The site on this ankyrin from Priestia asks a binder to handle several kinds of chemistry at once. Its helices mix oily and aromatic side chains with charged and polar ones, while the neighbouring loops offer acidic groups, hydrophobic patches and exposed backbone.

The target sequence: MIKHEELLSHIEKHVGEIDGSLGEIVPGSDVTVNLHIIKPTEKRECTTLVTTGMSDLPMKGESVDDELQFAELMICLPSTWPITKEELVKPENYWPLGFLRQTAHLPHLFEGWIDEGVIIPNEEPPIPFARNTELSSLLVMRPEKEGLRVFEKNGRMVNFYQLVPLYEDERKLAMKKGSQTLIHKLKKQVDTPHVLDIERKNTAKPFWKIG

The starting design, a 66-residue helical minibinder: MTAEELLEKAFKLFNEAGRIFRFIHVILEVLGDYSDEEIKELNEAKNSNLEEGKKTFKEYLEKINQ

Predicted structure:
């Protein structure tokens, strides 16, 4: 089995030193999900949140090969995103933490799985994550850092995925044309598609359309 | 209920549980100023929605496999 400290070492090697962690007092599923906070550096100008515990059990809806059964999730916030406890009382600042943790529990609650290209809407129909944004769904992408994407020990592979919040028009584009089309547009049209930006361009709207 | 209706119901129950779960964690980790009884009631509501959601989803799976 892979121990949490081995995953933490993998995370620190490829991302940076963990500077704080938030435990889970009330479990959301058969696993306990902890959040680890990695502060920005001069080389990496984002705050990274990464889970451990999600990979303690295989995802329930596994219909893919054995190499994809275990996962951990991450989300990258701009270095200016408020993360102190005083600021996190505000829903407009907390939602990335809350939805990251909630999403890590989903494949342990029902017959589903998380893999690149999966899109998880906030509610049905989708609603914004907070009052300060129109982002309303989460896209699963592989992390940019190749070395972070998989941790392997004794034939067990833990896959790391990054959550990228989407606009509703982008979710609809992916439903019509496939998630890989959306991922391609994000990488072409957004400077840092892996870092949360509540003011980013909606890549599914025409250039002539205002709003 | 049709399979589509069962799936829709199951996701509504999971989403309600998710809202309660996120609220519990704001209270416990950020605010820190709630009674044990209030957390217990919220956790029971979360678990009730999860259990009904899982049951409904199982019914969905059984229906599509007929």
């Amino acid at each position: 089995m892979i121990k949490h400290e081995e995953l933490l070492s993998h995370i620190e090697k490829h991302v940076g030193e963990i500077d704080g962690s938030l435990g889970e007092i009330v479990p959301g599923s058969d696993v306990t999900v902890n959040l680890h906070i990695i502060k920005p550096t001069e080389k990496r100008e984002c705050t990274t949140l990464v889970t451990t515990g999600m990979s303690d059990l295989p995802m329930k809806g596994e219909s893919v090969d054995d190499e994809l059964q275990f996962a951990e999730l991450m989300i990258c916030l701009p270095s200016t995103w408020p993360i102190t406890k005083e600021e996190l009382v505000k829903p407009e600042n907390y939602w990335p933490l809350g939805f990251l943790r909630q999403t890590a529990h989903l494949p342990h609650l029902f017959e589903g799985w998380i893999d690149e290209g999966v899109i998880i809407p906030n509610e049905e129909p989708p609603i914004p994550f907070a009052r300060n944004t129109e982002l309303s769904s989460l896209l699963v992408m592989r992390p940019e850092k190749e070395g972070l994407r998989v941790f392997e020990k004794n034939g067990r592979m833990v896959n790391f995925y990054q959550l990228v919040p989407l606009y509703e028009d982008e979710r609809k584009l992916a439903m019509k044309k496939g998630s890989q089309t959306l991922i391609h547009k994000l990488k072409k049209q957004v400077d840092t598609p892996h870092v949360l930006d509540i003011e980013r361009k909606n890549t599914a709207k025409p250039f002539w359309k205002i709003g | 209920m049709t399979a589509e209706e069962l799936l829709e119901k199951a996701f509504k129950l999971f989403n309600e549980a998710g809202r309660i779960f996120r609220f519990i964690h704001v209270i416990l980790e950020v605010l820190g100023d709630y009674s044990d009884e209030e957390i217990k009631e919220l956790n029971e509501a979360k678990n009730s929605n999860l259990e009904e959601g899982k049951k409904t989803f199982k019914e969905y799976l059984e229906k599509i496999n007929q």

All structures here are computer models, and every effect on binding is predicted from them rather than measured. The binder's first helix makes most of the starting contacts, with support from the second. Each round alters the incumbent, the best design so far.

## Round 1: F11H and V26A

Together, F11H and V26A in the first helix are predicted to be beneficial, and both are kept. Binder F11 packs against target F110, whereas H11 only grazes target E124. The smaller A26 preserves valine's contact with target Y94, and binder E29 now reaches that ring too, although binder V30 loses it. Less bulk may let the helix settle differently around the tyrosine, but neither substitution can be credited alone.

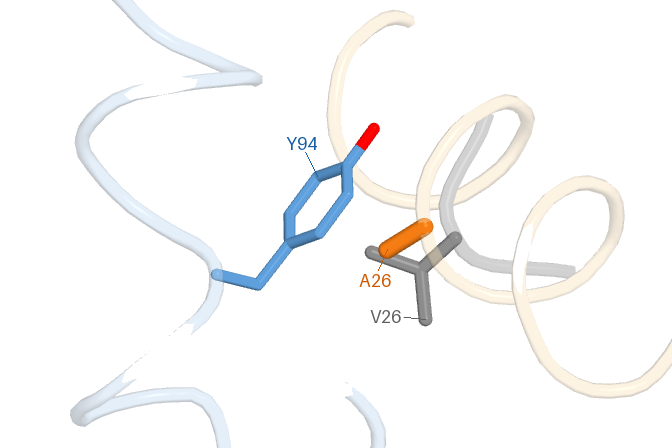
V26A beside target Y94, with the old side chain in gray, the new one in orange and target residues in blue. The close-ups each come from a single predicted structure, whose polar contacts are dashed; some don't hold up in repeat predictions, and the text doesn't count them.

## Round 2: F21R and E29R

Predicted binding is far weaker with F21R and E29R, so the incumbent stays. Binder F21 lies against target V26, G28, R101, Q102 and H105, while binder E29 forms a salt bridge with that same R101. The variant cannot be placed reliably on the target. Putting two new positive charges near an arginine is a plausible cause.

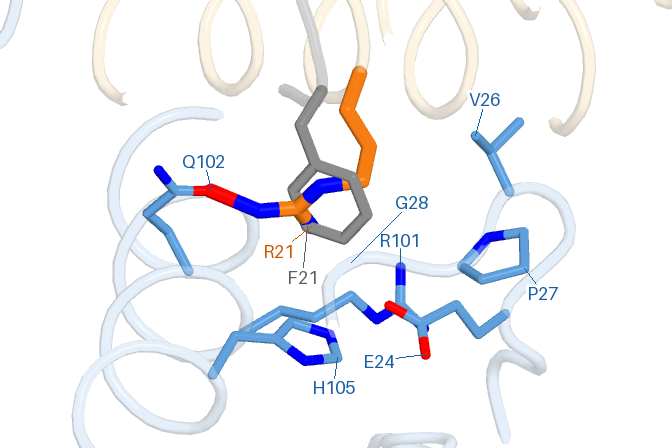
F21R among target V26, G28, R101, Q102 and H105.

## Round 3: A26G

A26G is predicted to be neutral and is not adopted. Without the methyl group, the binder's packing against target Y94 fades to a glancing touch, while binder L50 gains contact with target L109. The methyl therefore seems to contribute little on balance.

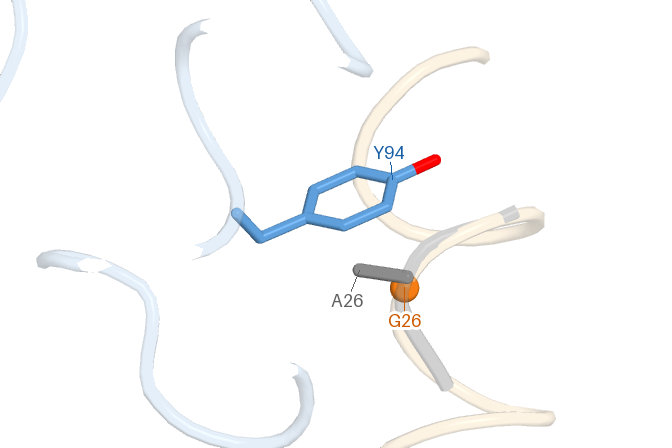
A26G next to target Y94.

## Round 4: F14M and I24M

With F14M and I24M, predicted affinity decreases, and the pair is dropped. These first-helix positions keep their partners, target F110 and V26 respectively. Elsewhere some contacts appear, but binder E29 stops packing against target Y94 and binder N43 leaves target V26. Flexible methionines may fit less snugly than a ring and a branched side chain, though either could be responsible.

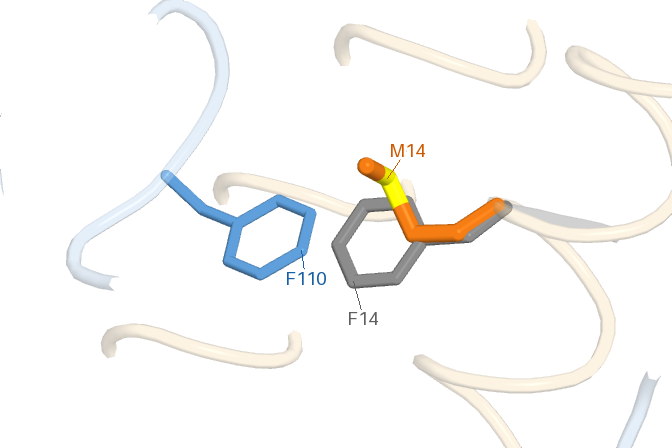
F14M beside target F110.

## Round 5: F14W

F14W leaves predicted binding essentially unchanged, so phenylalanine remains. Tryptophan rests against target F110 just as the smaller ring does. The position appears to have room for a larger aromatic group without rewarding it.

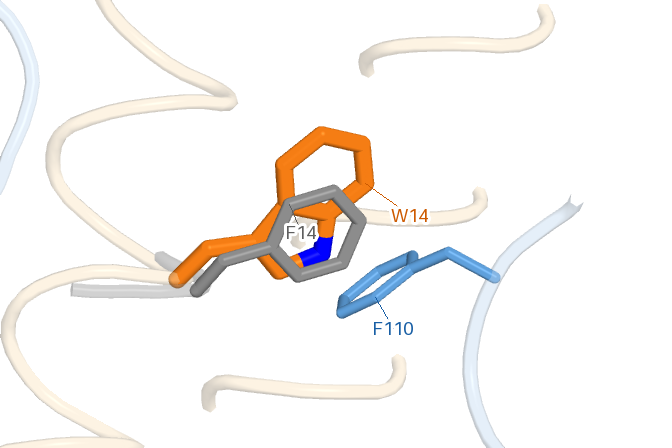
F14W beside target F110.

## Round 6: A17S and N43D

A17S and N43D bring a predicted gain and join the incumbent. Position 17, in the first helix, has no consistent target contact before or after. Position 43, in the second, touches target V26 as either amide or acid.

The new contacts lie elsewhere: binder N15 hydrogen-bonds to target E123, binder I24 meets target I25, and binder L31 meets target V89, while binder E29 loses its packing against target Y94. This suggests a small shift in how the binder sits, with no way to tell which substitution drives it.

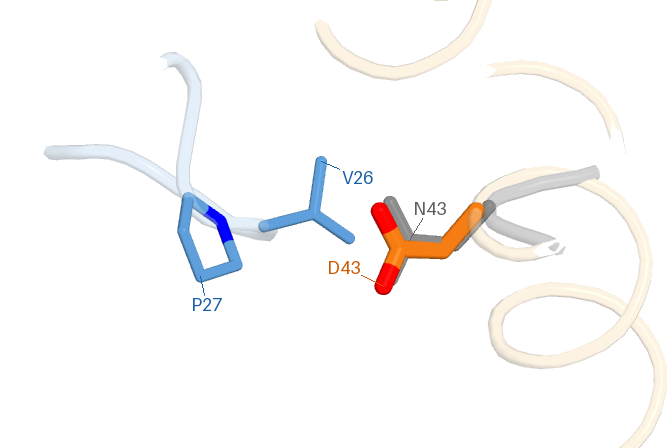
N43D near target V26 and P27.

## Round 7: K12A

The predicted effect of K12A is neutral, and lysine stays. Neither side chain engages the target consistently from this first-helix position. The hydrogen bond from binder N15 to target E123 disappears, which suggests that it matters little.

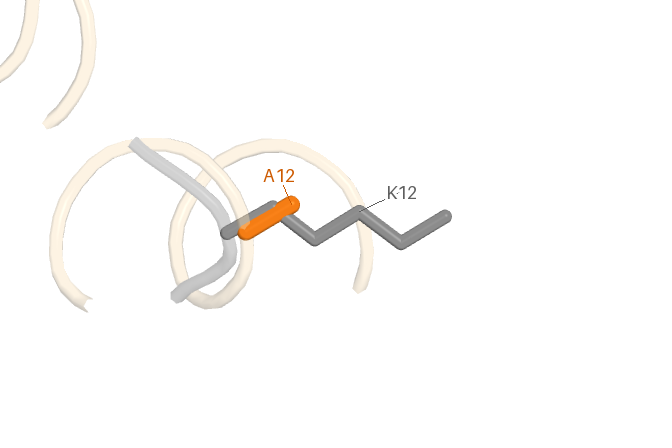
K12A, with no target residue near enough to be drawn.

## Round 8: K46E

K46E causes a large predicted loss and is discarded. From the second helix, binder K46 donates a hydrogen bond to the backbone of target P27. With glutamate there, no dependable binding arrangement emerges. A carboxylate cannot donate that bond, and it may also be repelled by a target loop that carries E24.

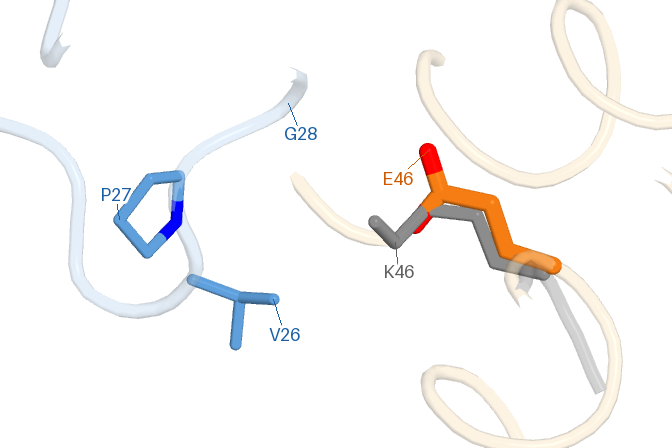
K46E beside target V26, P27 and G28.

## Round 9: R22L and E29Q

Combining R22L with E29Q is predicted to be strongly deleterious, and neither is kept. Binder R22 stretches across target G98, F99 and Q102, hydrogen-bonding to the glutamine. Binder E29 touches target L22 and pairs with target R101. The variant's placement is uncertain, but leucine cannot make arginine's hydrogen bond and glutamine lacks the charge for a salt bridge, so either could account for the result.

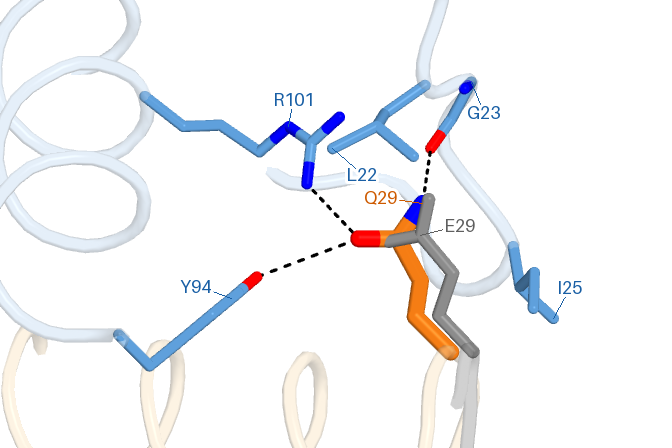
E29Q among target L22, Y94 and R101.

## Round 10: R19K and H25Y

Predicted affinity decreases sharply with R19K and H25Y, leaving the incumbent in place. Binder R19 forms a salt bridge with target E123. Binder H25 nestles among target E24, I25 and R101 and hydrogen-bonds to the backbone of that I25. The variant yields no trustworthy complex. Since lysine keeps the charge, crowding by the larger tyrosine is a tempting explanation, but it is not tested alone.

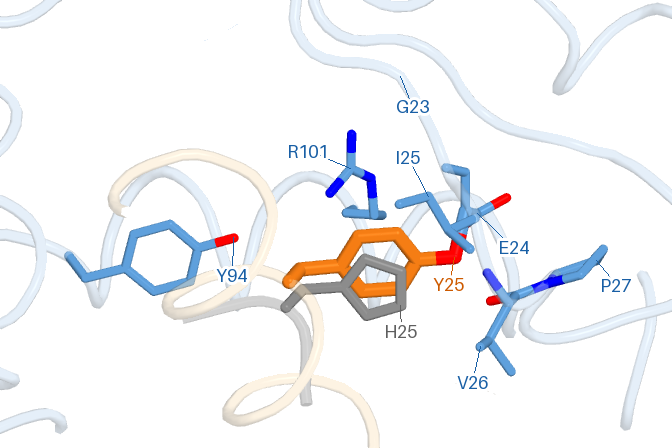
H25Y with target E24, I25, V26, Y94 and R101.

## Round 11: L28G and L50F

Predicted binding is improved by L28G and L50F, and both carry forward. Binder position 28 only brushes target I25, whether leucine or glycine. On the second helix, L50 touches target F110, while F50 covers both L109 and F110. Broader hydrophobic packing could explain the gain despite the loss of hydrogen bonds from binder N15 and K54, although the glycine may contribute as well.

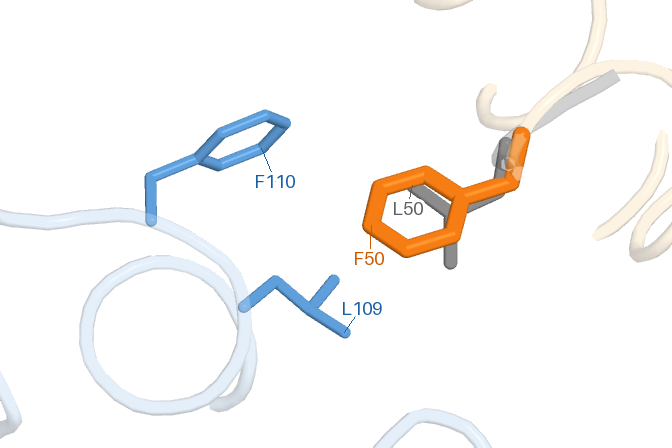
L50F against target L109 and F110.

## Round 12: I24V and E29Q

I24V with E29Q makes predicted binding much weaker, and the pair is set aside. Binder I24 packs against target I25 and V26, while binder E29 hydrogen-bonds to target Y94 and pairs with target R101. The new contacts cannot be assigned with confidence. Losing the acid is again a likely cause, though the shorter valine may also cover the target loop less well.

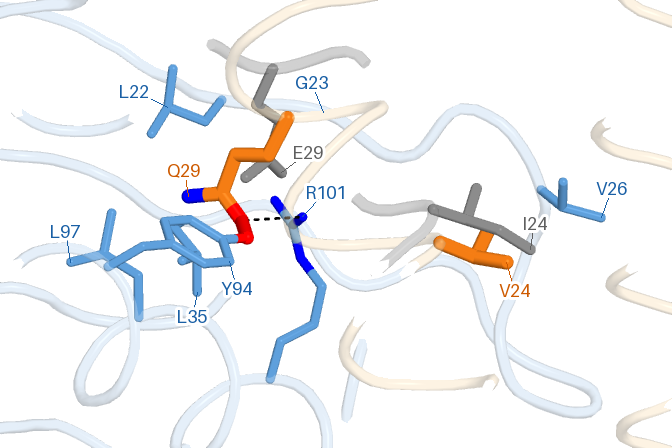
E29Q and I24V with target L22, V26, Y94 and R101.

## Round 13: F21L and I24T

F21L and I24T give a predicted loss, so the incumbent holds. Binder L21 still reaches target G28 but gives up phenylalanine's contacts with target V26, R101, Q102 and H105. Binder T24 retains target V26 and loses I25. Both smaller side chains cover less of the site, which probably explains the decline.

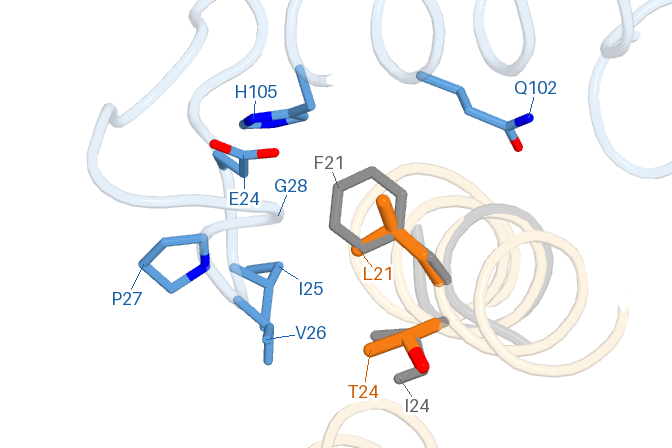
F21L and I24T near target I25, V26, G28, Q102 and H105.

## Round 14: R19E and F21G

Predicted binding is greatly reduced by R19E and F21G, and both are rejected. Binder R19 pairs with target E123, so glutamate would set acid against acid. Glycine at binder position 21 removes the ring that spans the target's loop and helix, and may loosen the binder's own helix. With no reliable model of this complex, all of these remain possible causes.

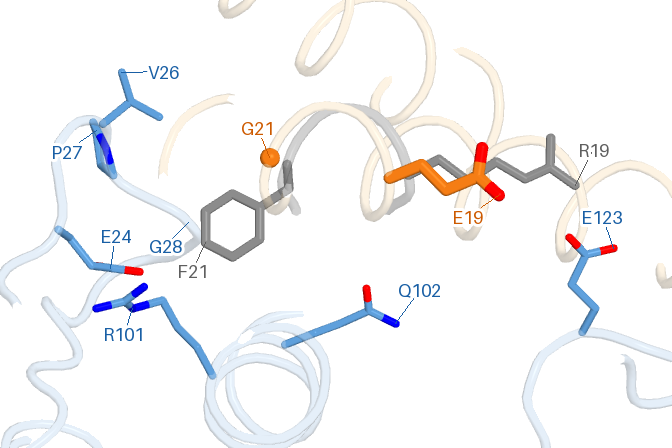
F21G and R19E with target V26, G28, R101, Q102 and E123.

## Round 15: E29D

Predicted affinity increases with E29D, which is kept. Aspartate preserves the salt bridge to target R101, the hydrogen bond to target Y94 and the contact with target L22, and it adds packing against the tyrosine. Nearby, binder H25 moves its hydrogen bond from the backbone of target I25 to that of V26. The shorter side chain seems to deliver the same charge with a closer fit.

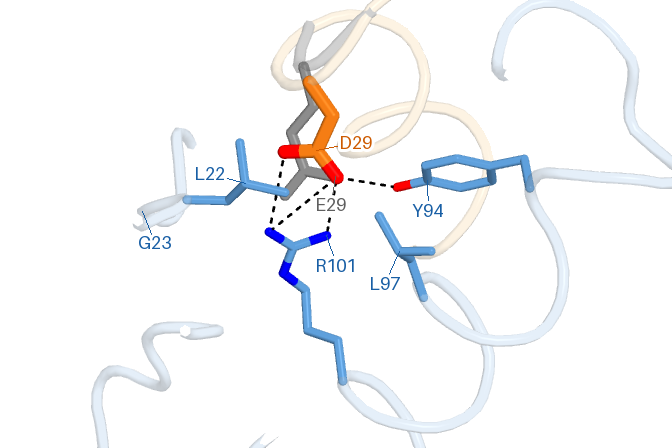
E29D among target L22, Y94, L97 and R101.

## The resulting design

The best design carries F11H, A17S, V26A, L28G, E29D, N43D and L50F. Its predicted binding is far stronger than that of the starting design, and its interface is modelled with confidence.

Its sequence: MTAEELLEKAHKLFNESGRIFRFIHAIGDVLGDYSDEEIKELDEAKNSNFEEGKKTFKEYLEKINQ

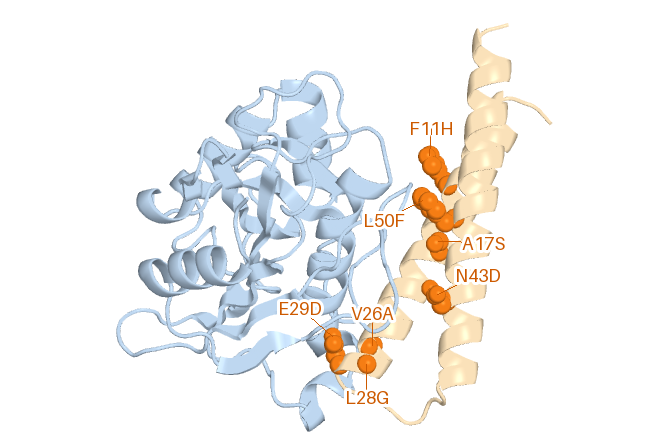
The whole final complex, with the target in pale blue, the binder in pale orange and side chains that differ from the start as orange spheres.

## What this target wants

The predictions favor an acid at binder position 29, facing target R101 and Y94, with aspartate ahead of glutamate. At position 46 they strongly prefer lysine, which can donate a hydrogen bond to the target's loop backbone, over glutamate.

The rest of the interface centres on binder F21 bridging loop and helix, R22 lying along target Q102, I24 covering target I25 and V26, and H25 bonding to the loop backbone. The predictions favor keeping these, although each is changed only alongside another substitution.

Near target L109 and F110, aromatic rings suit the models: phenylalanine or tryptophan at binder position 14 and, on paired evidence, phenylalanine at 50. A small residue is enough at binder position 26. The changes to avoid are removing or reversing the charge at 29, putting glutamate at 46, and giving up the ring at 21.